Client: The target is a Streptomyces plasmid stabilization protein: MGRHTPRRARIVFYDVAQEQIEKMTEAERLRLDPVLAAVSRNPEIGVPSKHGAVREHRADGVRILYVPTALGTLVLVAYIETD
The starting nanobody, numbered sequentially, is: EVQLLESGGGLVQPGGSLRLSCAASGFDFEFYAMSWVRQAPGKGPEWVSGISFFGFFTYYADSVQGRFTISRDNSKNTLYLQMNSLRAEDTAVYYCARHSEDSYDSFKDLGAIDSRGQGTLVTVSS

In silico complex, binder last:
């Protein structure tokens, strides 16, 4: 319990995001993986958006809209965009 | 201490199936990407399959695509490899492998693996 292990969030995809992932190529998924890992390690990394609790994180031609919840132990991915 | 224990290997005829399991302990399994790596007698290690920490993205070497299925059960700290339509060239020791936290986008890079088990032998022969 007194460990210095960073808290990490589980990733859950809403229906729209899950449908987007199902259409992705392997190359797009490989670019998305580190974006999801970064948000899992630090759910507050994204910038707040005008949609309340929604945050946006962009890297490597991938943008995700997500909601950190459960005190940062769960991230709900709502939308994904690849260039 | 990280511990990875593979099981489910054995002798099987060509065209047969096996399911490998890997019991993980000593780390927060659900937050690590995992792979299966195999090593045939007299050959170097070969990456076989990988799975993201959240379990949704799976990746396969061309040689096993369509025949092998990787999966994980984070509630049981267990990684699986379902191997179907086995061929003689699949004969190898199969290792469960954990990727380092800095290497989530480098599944095929064996240098990204920071831990592996003792392995389980799969022999495909008539």
């Amino acid at each position: 319990m007194g460990r210095h292990t960073p808290r990490r969030a589980r990733i859950v995809f809403y229906d729209v995001a899950q449908e987007q992932i199902e259409k992705m190529t392997e190359a797009e998924r490989l670019r998305l993986d580190p974006v999801l890992a970064a948000v899992s390690r630090n759910p507050e990394i994204g910038v707040p958006s005008k949609h309340g609790a929604v945050r946006e994180h962009r890297a490597d031609g991938v943008r995700i809209l997500y909601v950190p919840t459960a005190l940062g132990t769960l991230v709900l991915v709502a939308y994904i965009e690849t260039d | 201490e990280v511990q990875l224990l593979e099981s489910g290997g054995g002798l099987v005829q060509p065209g047969g199936s096996l399911r490998l399991s890997c019991a993980a302990s000593g780390f927060d399994f659900e937050f690590y990407a995992m792979s299966w790596v195999r090593q045939a007698p007299g050959k170097g290690p070969e990456w076989v399959s990988g799975i993201s920490f959240f379990g949704f993205f799976t990746y396969y070497a061309d040689s096993v695509q369509g025949r092998f299925t990787i999966s994980r059960d984070n509630s049981k700290n267990t990684l699986y490899l379902q191997m179907n339509s086995l061929r003689a060239e699949d004969t190898a020791v199969y290792y469960c492998a954990r990727h380092s936290e800095d290497s989530y986008d480098s599944f095929k890079d064996l240098g990204a693996i920071d831990s592996r088990g003792q392995g389980t032998l799969v022999t495909v022969s008539s």

Consultant: Every structure and outcome here is predicted; nothing is measured.

Client: The first round makes Phe53Lys and Tyr59Ile in the binder. Phe53 rests against target Ile11, Ala37 and Ser40; Tyr59 meets target Glu26 and Leu30 and hydrogen-bonds to Asp33. Does the variant bind more or less avidly than the baseline, our best design so far?

Consultant: Less avidly, by prediction, and no reliable pose emerges. Removing two CDR2 rings probably costs packing, and isoleucine cannot keep that hydrogen bond.

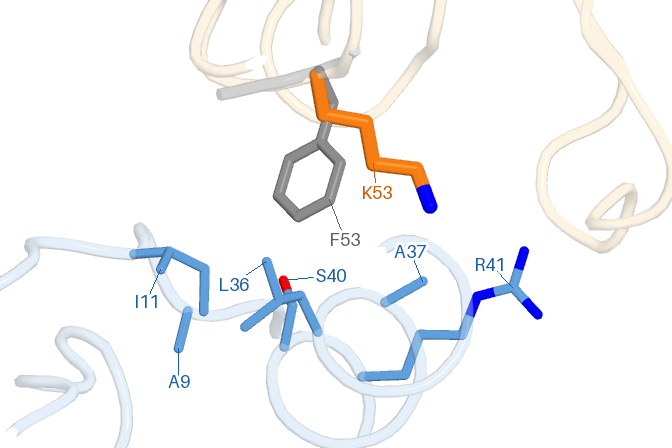
Phe53Lys overlaid on the earlier pose, old side chain gray and new orange, with target residues including Ile11, Ala37 and Ser40 in blue. Dashes in these pictures mark polar contacts in a single prediction; the discussion ignores those that don't recur across predictions.

Client: In CDR3, Ser100 has no stable contact and Tyr104 lies against target Ala37. Briefly: Ser100Asp with Tyr104Ser, and binding?

Consultant: Little predicted effect, so the baseline stays. The pose is uncertain, but Tyr104's ring may be dispensable.

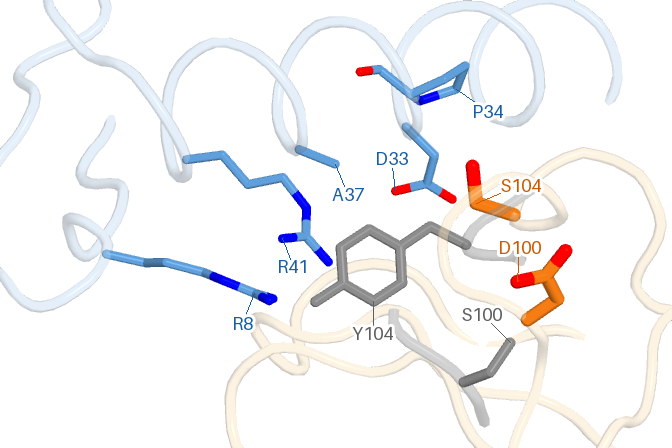
Tyr104Ser and Ser100Asp, with target Pro34, Ala37 and Arg41.

Client: Phe54 contacts target Phe13 and Leu36. Where does Phe54Asn stand when paired with Tyr59Arg, which replaces the ring at target Leu30?

Consultant: Behind the baseline in predicted binding, without a dependable pose. Polar replacements may suit these greasy contacts poorly, despite the target acids near binder position 59.

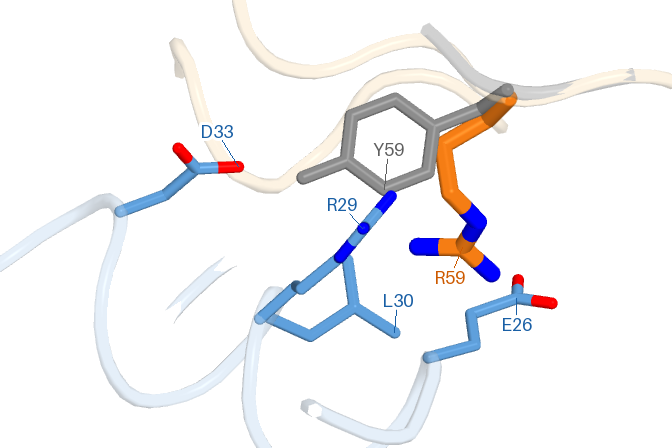
Tyr59Arg overlaid on the earlier pose, with target Glu26, Leu30 and Asp33.

Client: Tyr32 grazes target Arg8, and Phe53 sits against target Ile11. Is Tyr32Gln with Phe53Trp better, worse or the same?

Consultant: Worse, as modelled, with its placement unresolved. Tryptophan may be too bulky there, though either change could be responsible.

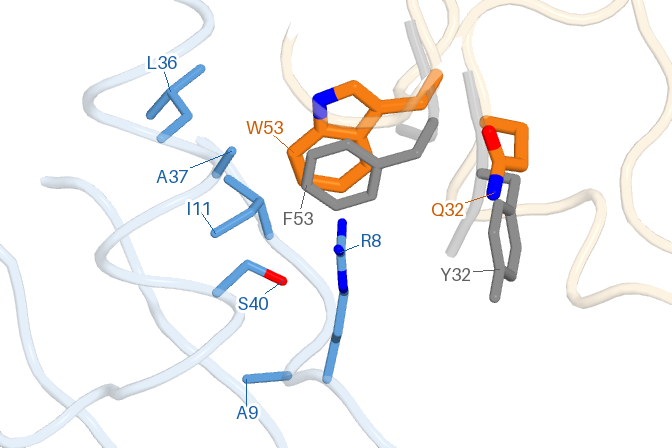
Phe53Trp and Tyr32Gln, with target Arg8, Ile11 and Ala37.

Client: Phe31 in CDR1 covers target Arg8 and Ala9, while Phe107 brushes target Asp33. After Phe31Asp and Phe107His, is binding more or less avid?

Consultant: Less avid, the predictions suggest. There is no trustworthy pose, but a negative charge near the target's arginines may not repay the lost packing.

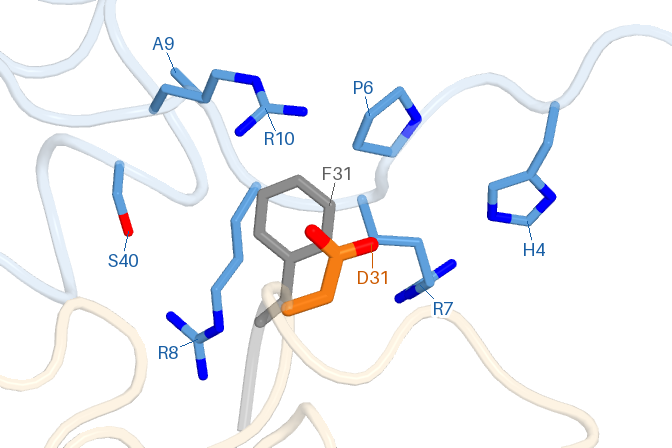
Phe31Asp, with target Arg8, Ala9 and Arg10.

Client: Phe31Ile and Tyr59Gln replace the rings at target Ala9 and Leu30, respectively. Tighter or weaker than the baseline?

Consultant: Weaker, by prediction, and the contacts are uncertain. Isoleucine stays greasy and glutamine can hydrogen-bond, so ring shape may matter at one or both sites.

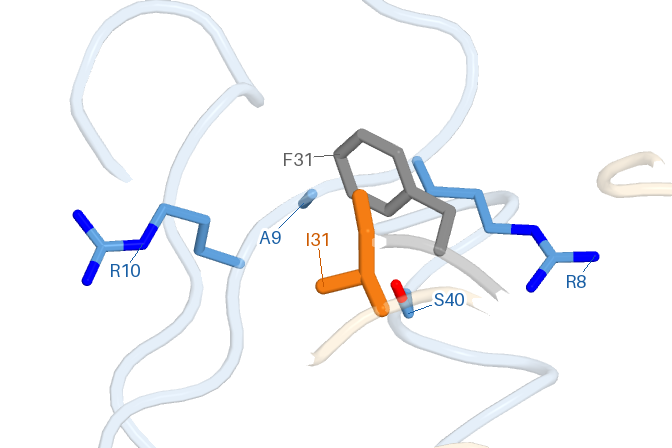
Phe31Ile, with target Arg8, Ala9 and Arg10.

Client: Phe57 nestles among target Ile21, Arg29, Leu32 and Asp33, beside Tyr59's patch. What do Phe57Leu and Tyr59Arg do to binding?

Consultant: They are predicted to impair it, leaving no clear pose. The two rings probably cover this helical surface better than their replacements.

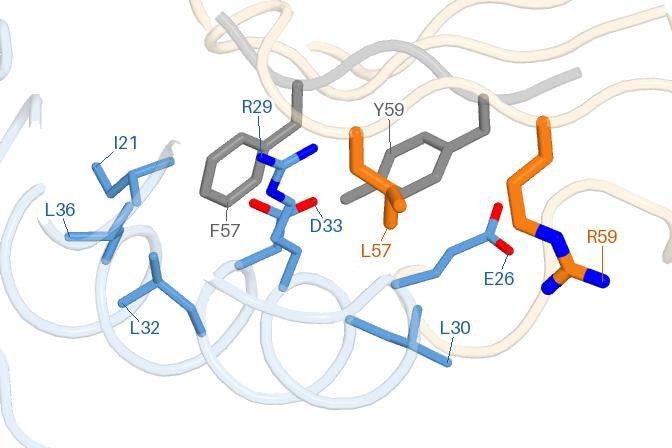
Phe57Leu and Tyr59Arg, with target Ile21, Arg29, Leu30 and Asp33.

Client: Where do Phe31Trp, at target Arg8 and Ala9, and Phe57Lys, at target Ile21 and Leu32, leave us?

Consultant: Behind the baseline in computed binding, with no convincing pose. Burying lysine's charge is a plausible cost; tryptophan's share cannot be separated.

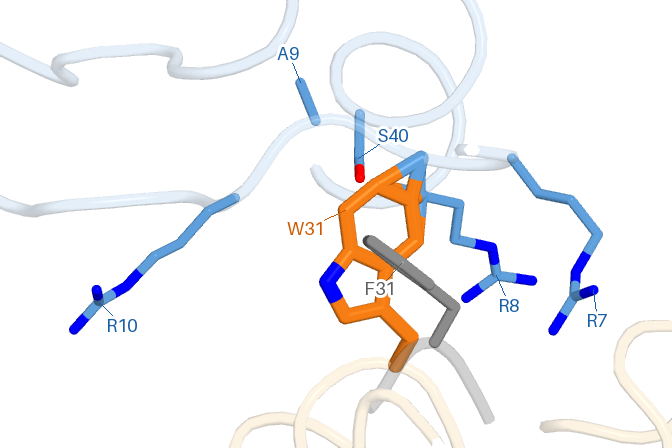
Phe31Trp, with target Arg8, Ala9 and Arg10.

Client: Phe56 touches target Gln18 and Ile21, and Asp105 touches target Pro34. Is Phe56Leu with Asp105Gly better, worse or the same?

Consultant: Better, as predicted, and both carry forward. Leu56 now meets target Phe13, while Gly105 only skims target Leu30, Asp33 and Pro34. Target Asp33 loses its contact with binder Phe57 and hydrogen bond with binder Tyr59, and binder Asp102 loses its salt bridge to target Arg41. A better leucine fit or a more flexible CDR3 may outweigh those losses.

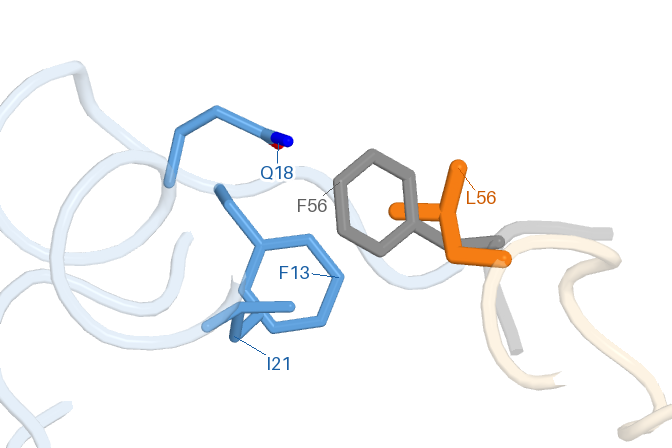
Phe56Leu, with target Phe13, Gln18 and Ile21.

Client: Ser52 just reaches target Asp33, and Tyr59 now lies along target Glu26, Arg29 and Leu30. After Ser52Lys and Tyr59Val, is binding more or less avid?

Consultant: Far less, it seems from the predictions, with no settled pose. Lysine may crowd the interface, and valine probably cannot span tyrosine's patch.

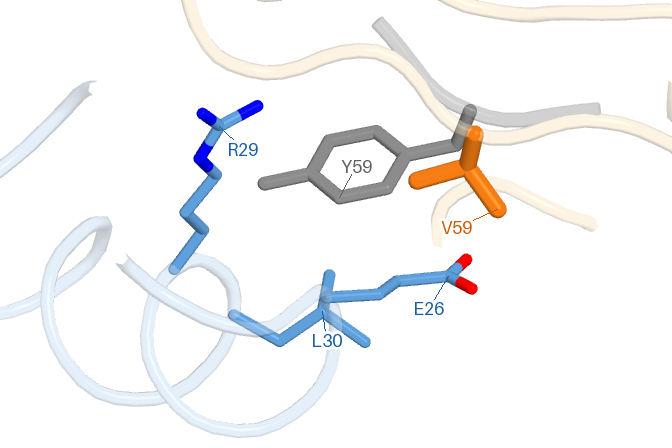
Tyr59Val, with target Glu26, Arg29 and Leu30.

Client: Phe31 now covers target Arg8, Ala9 and Arg10; Phe107 lightly touches target Leu30 and Asp33. Do Phe31Trp and Phe107Asn strengthen or weaken binding?

Consultant: They are expected to weaken it greatly, and the pose is unreliable. Both rounds containing Trp31 fare poorly, hinting at a size limit, though neither isolates it.

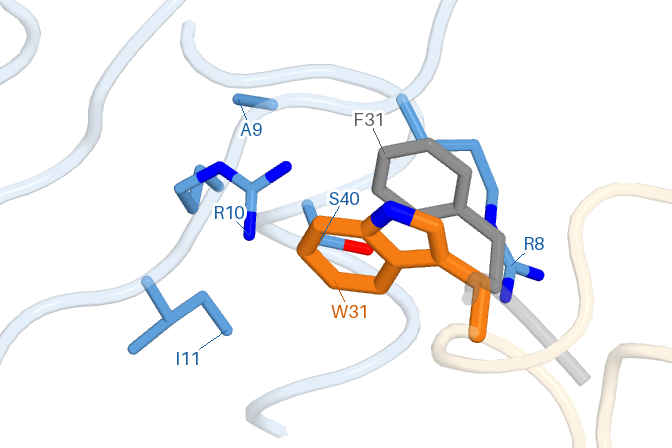
Phe31Trp, with target Arg8, Ala9, Arg10 and Ile11.

Client: Tyr104 still rests on target Ala37, and Ile113 has no persistent contact. Briefly: Tyr104Ser with Ile113Phe?

Consultant: Predicted binding improves, and both join the baseline. Ser104 grazes target Asp33, Pro34 and Ala37; Phe113 makes no lasting contact. Binder Phe57 gains target Asp33 and Leu36, while binder Phe54 trades target Phe13 and Leu36 for Arg10. The benefit may be indirect, through how the loops sit.

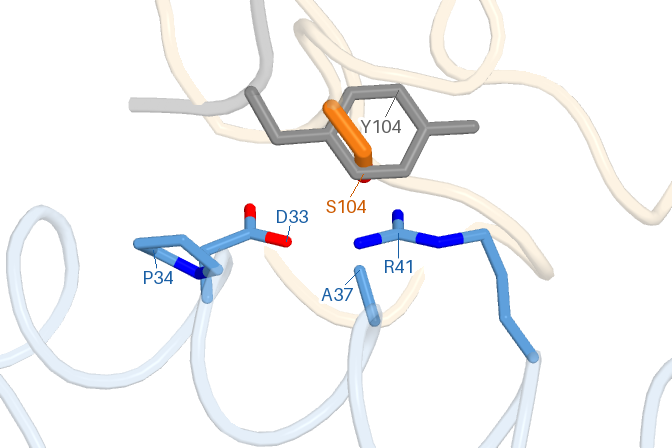
Tyr104Ser, with target Asp33, Pro34 and Ala37.

Client: Phe54 now leans on target Arg10, and Gly111 has no regular contact. Where does Phe54Leu with Gly111Ser stand?

Consultant: Far behind the baseline in predicted binding. Leu54 reaches target Ile11, but the pose shifts, leaving binder Phe53 off that residue and binder Tyr59 without a hydrogen bond to target Asp33. Replacing the glycine might distort CDR3.

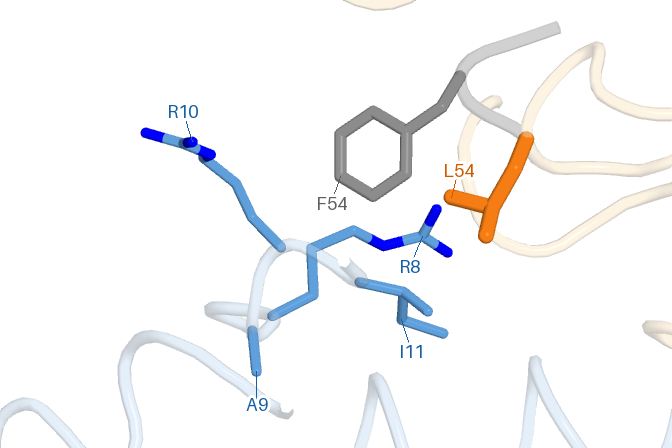
Phe54Leu, with target Arg10 and Ile11.

Client: Next, Phe54Leu again replaces the ring at target Arg10, now with Gly55Asp, whose glycine lacks a stable contact. Better, worse or the same?

Consultant: Far better, by prediction, and both are kept. Leu54 touches target Arg10 and Ile11, and binder Tyr32 gains a hydrogen bond to target Arg8. Asp55 has no steady partner, but might shape the turn or complement nearby arginines. Since Leu54 appears in opposite outcomes, the accompanying change evidently matters.

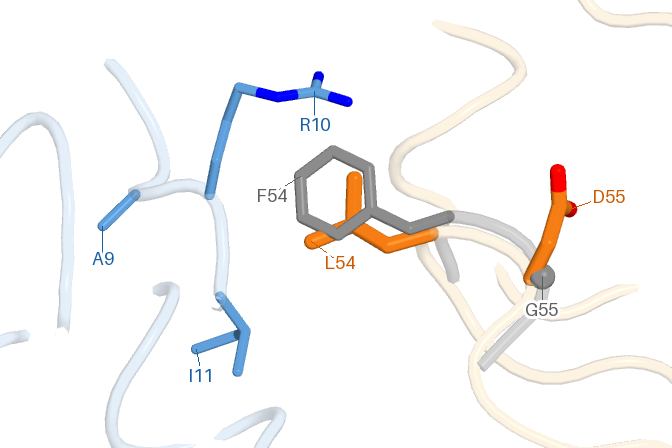
Phe54Leu and Gly55Asp, with target Ala9, Arg10 and Ile11.

Client: Phe57 sits among target Ile21, Arg29, Leu32, Asp33 and Leu36; Ser103 has no consistent contact. After Phe57Tyr and Ser103Trp, is binding more or less avid?

Consultant: Much less, as computed, with no credible pose. The largely greasy site may reject a hydroxyl, or tryptophan may disturb CDR3.

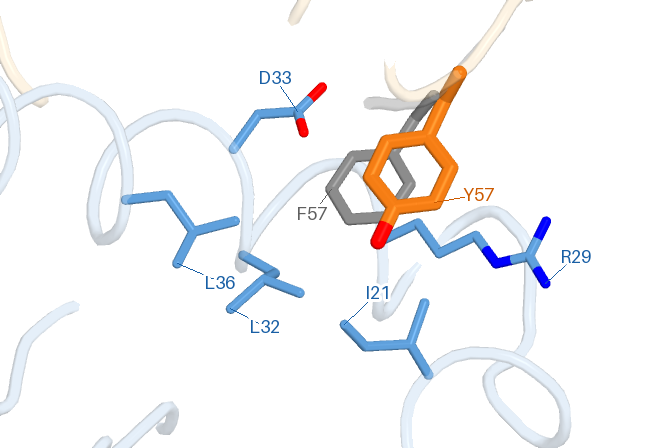
Phe57Tyr, with target Ile21, Leu32 and Leu36.

Client: Leu56 contacts target Phe13, and Phe107 now rests against target Leu30. Does Leu56Ile with Phe107Pro bind more or less avidly than the baseline?

Consultant: Less avidly, as modelled. Both replacements keep those partners, but binder Phe57 loses target Leu36. Isoleucine's branching or proline's rigidity may nudge the loops.

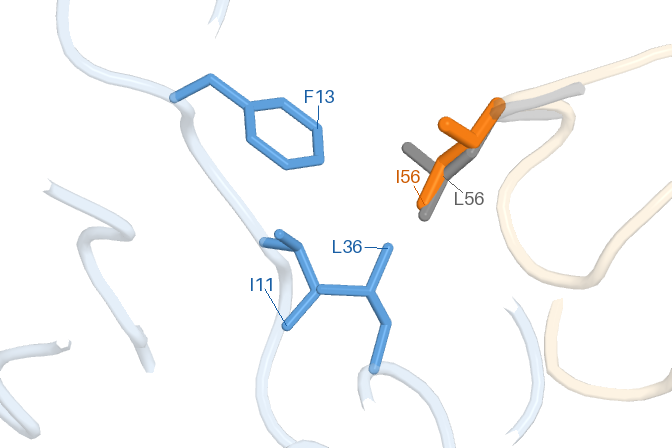
Leu56Ile, with target Ile11, Phe13 and Leu36.

Client: Which design comes out best?

Consultant: The one carrying Phe54Leu, Gly55Asp, Phe56Leu, Tyr104Ser, Asp105Gly and Ile113Phe, with a confidently modelled interface and far better predicted binding than the start: EVQLLESGGGLVQPGGSLRLSCAASGFDFEFYAMSWVRQAPGKGPEWVSGISFLDLFTYYADSVQGRFTISRDNSKNTLYLQMNSLRAEDTAVYYCARHSEDSSGSFKDLGAFDSRGQGTLVTVSS

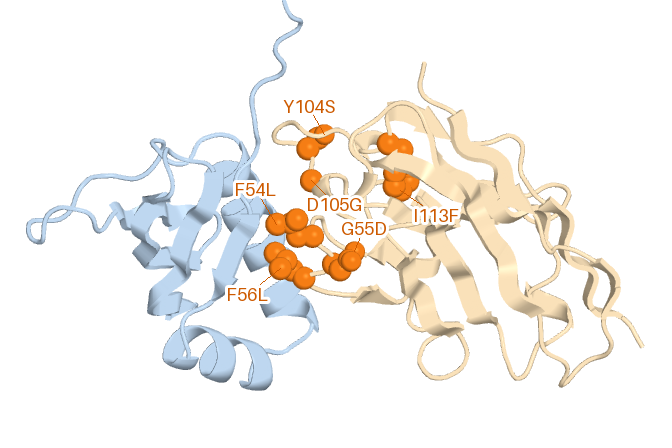
The final complex, target pale blue and binder pale orange, with changed side chains as orange spheres.

Client: What does this target want from a binder?

Consultant: The predictions favor an aromatic CDR2 core: Phe53 against target Ile11, Leu36, Ala37 and Ser40; Phe57 among target Ile21, Leu32 and Leu36; and Tyr59 across target Glu26 and Leu30, hydrogen-bonding to Asp33 and the Arg29 backbone. Leucines can serve at binder positions 54 and 56, facing the target strand at Arg10, Ile11 and Phe13.

The favored design also meets the target's arginines with acids: binder Asp28 and Glu101 pair with target Arg8, and binder Glu30 with target Arg10. Binder Phe31 and Tyr32 add rings against that same Arg8. In CDR3, small residues suffice at 104 and 105, while Phe107 covers target Leu30.

The predictions argue against replacing binder Phe31, Phe53, Phe57, Tyr59 or Phe107, even with another ring where that is tried. All changes come in pairs, however, so each position's lesson remains an inference.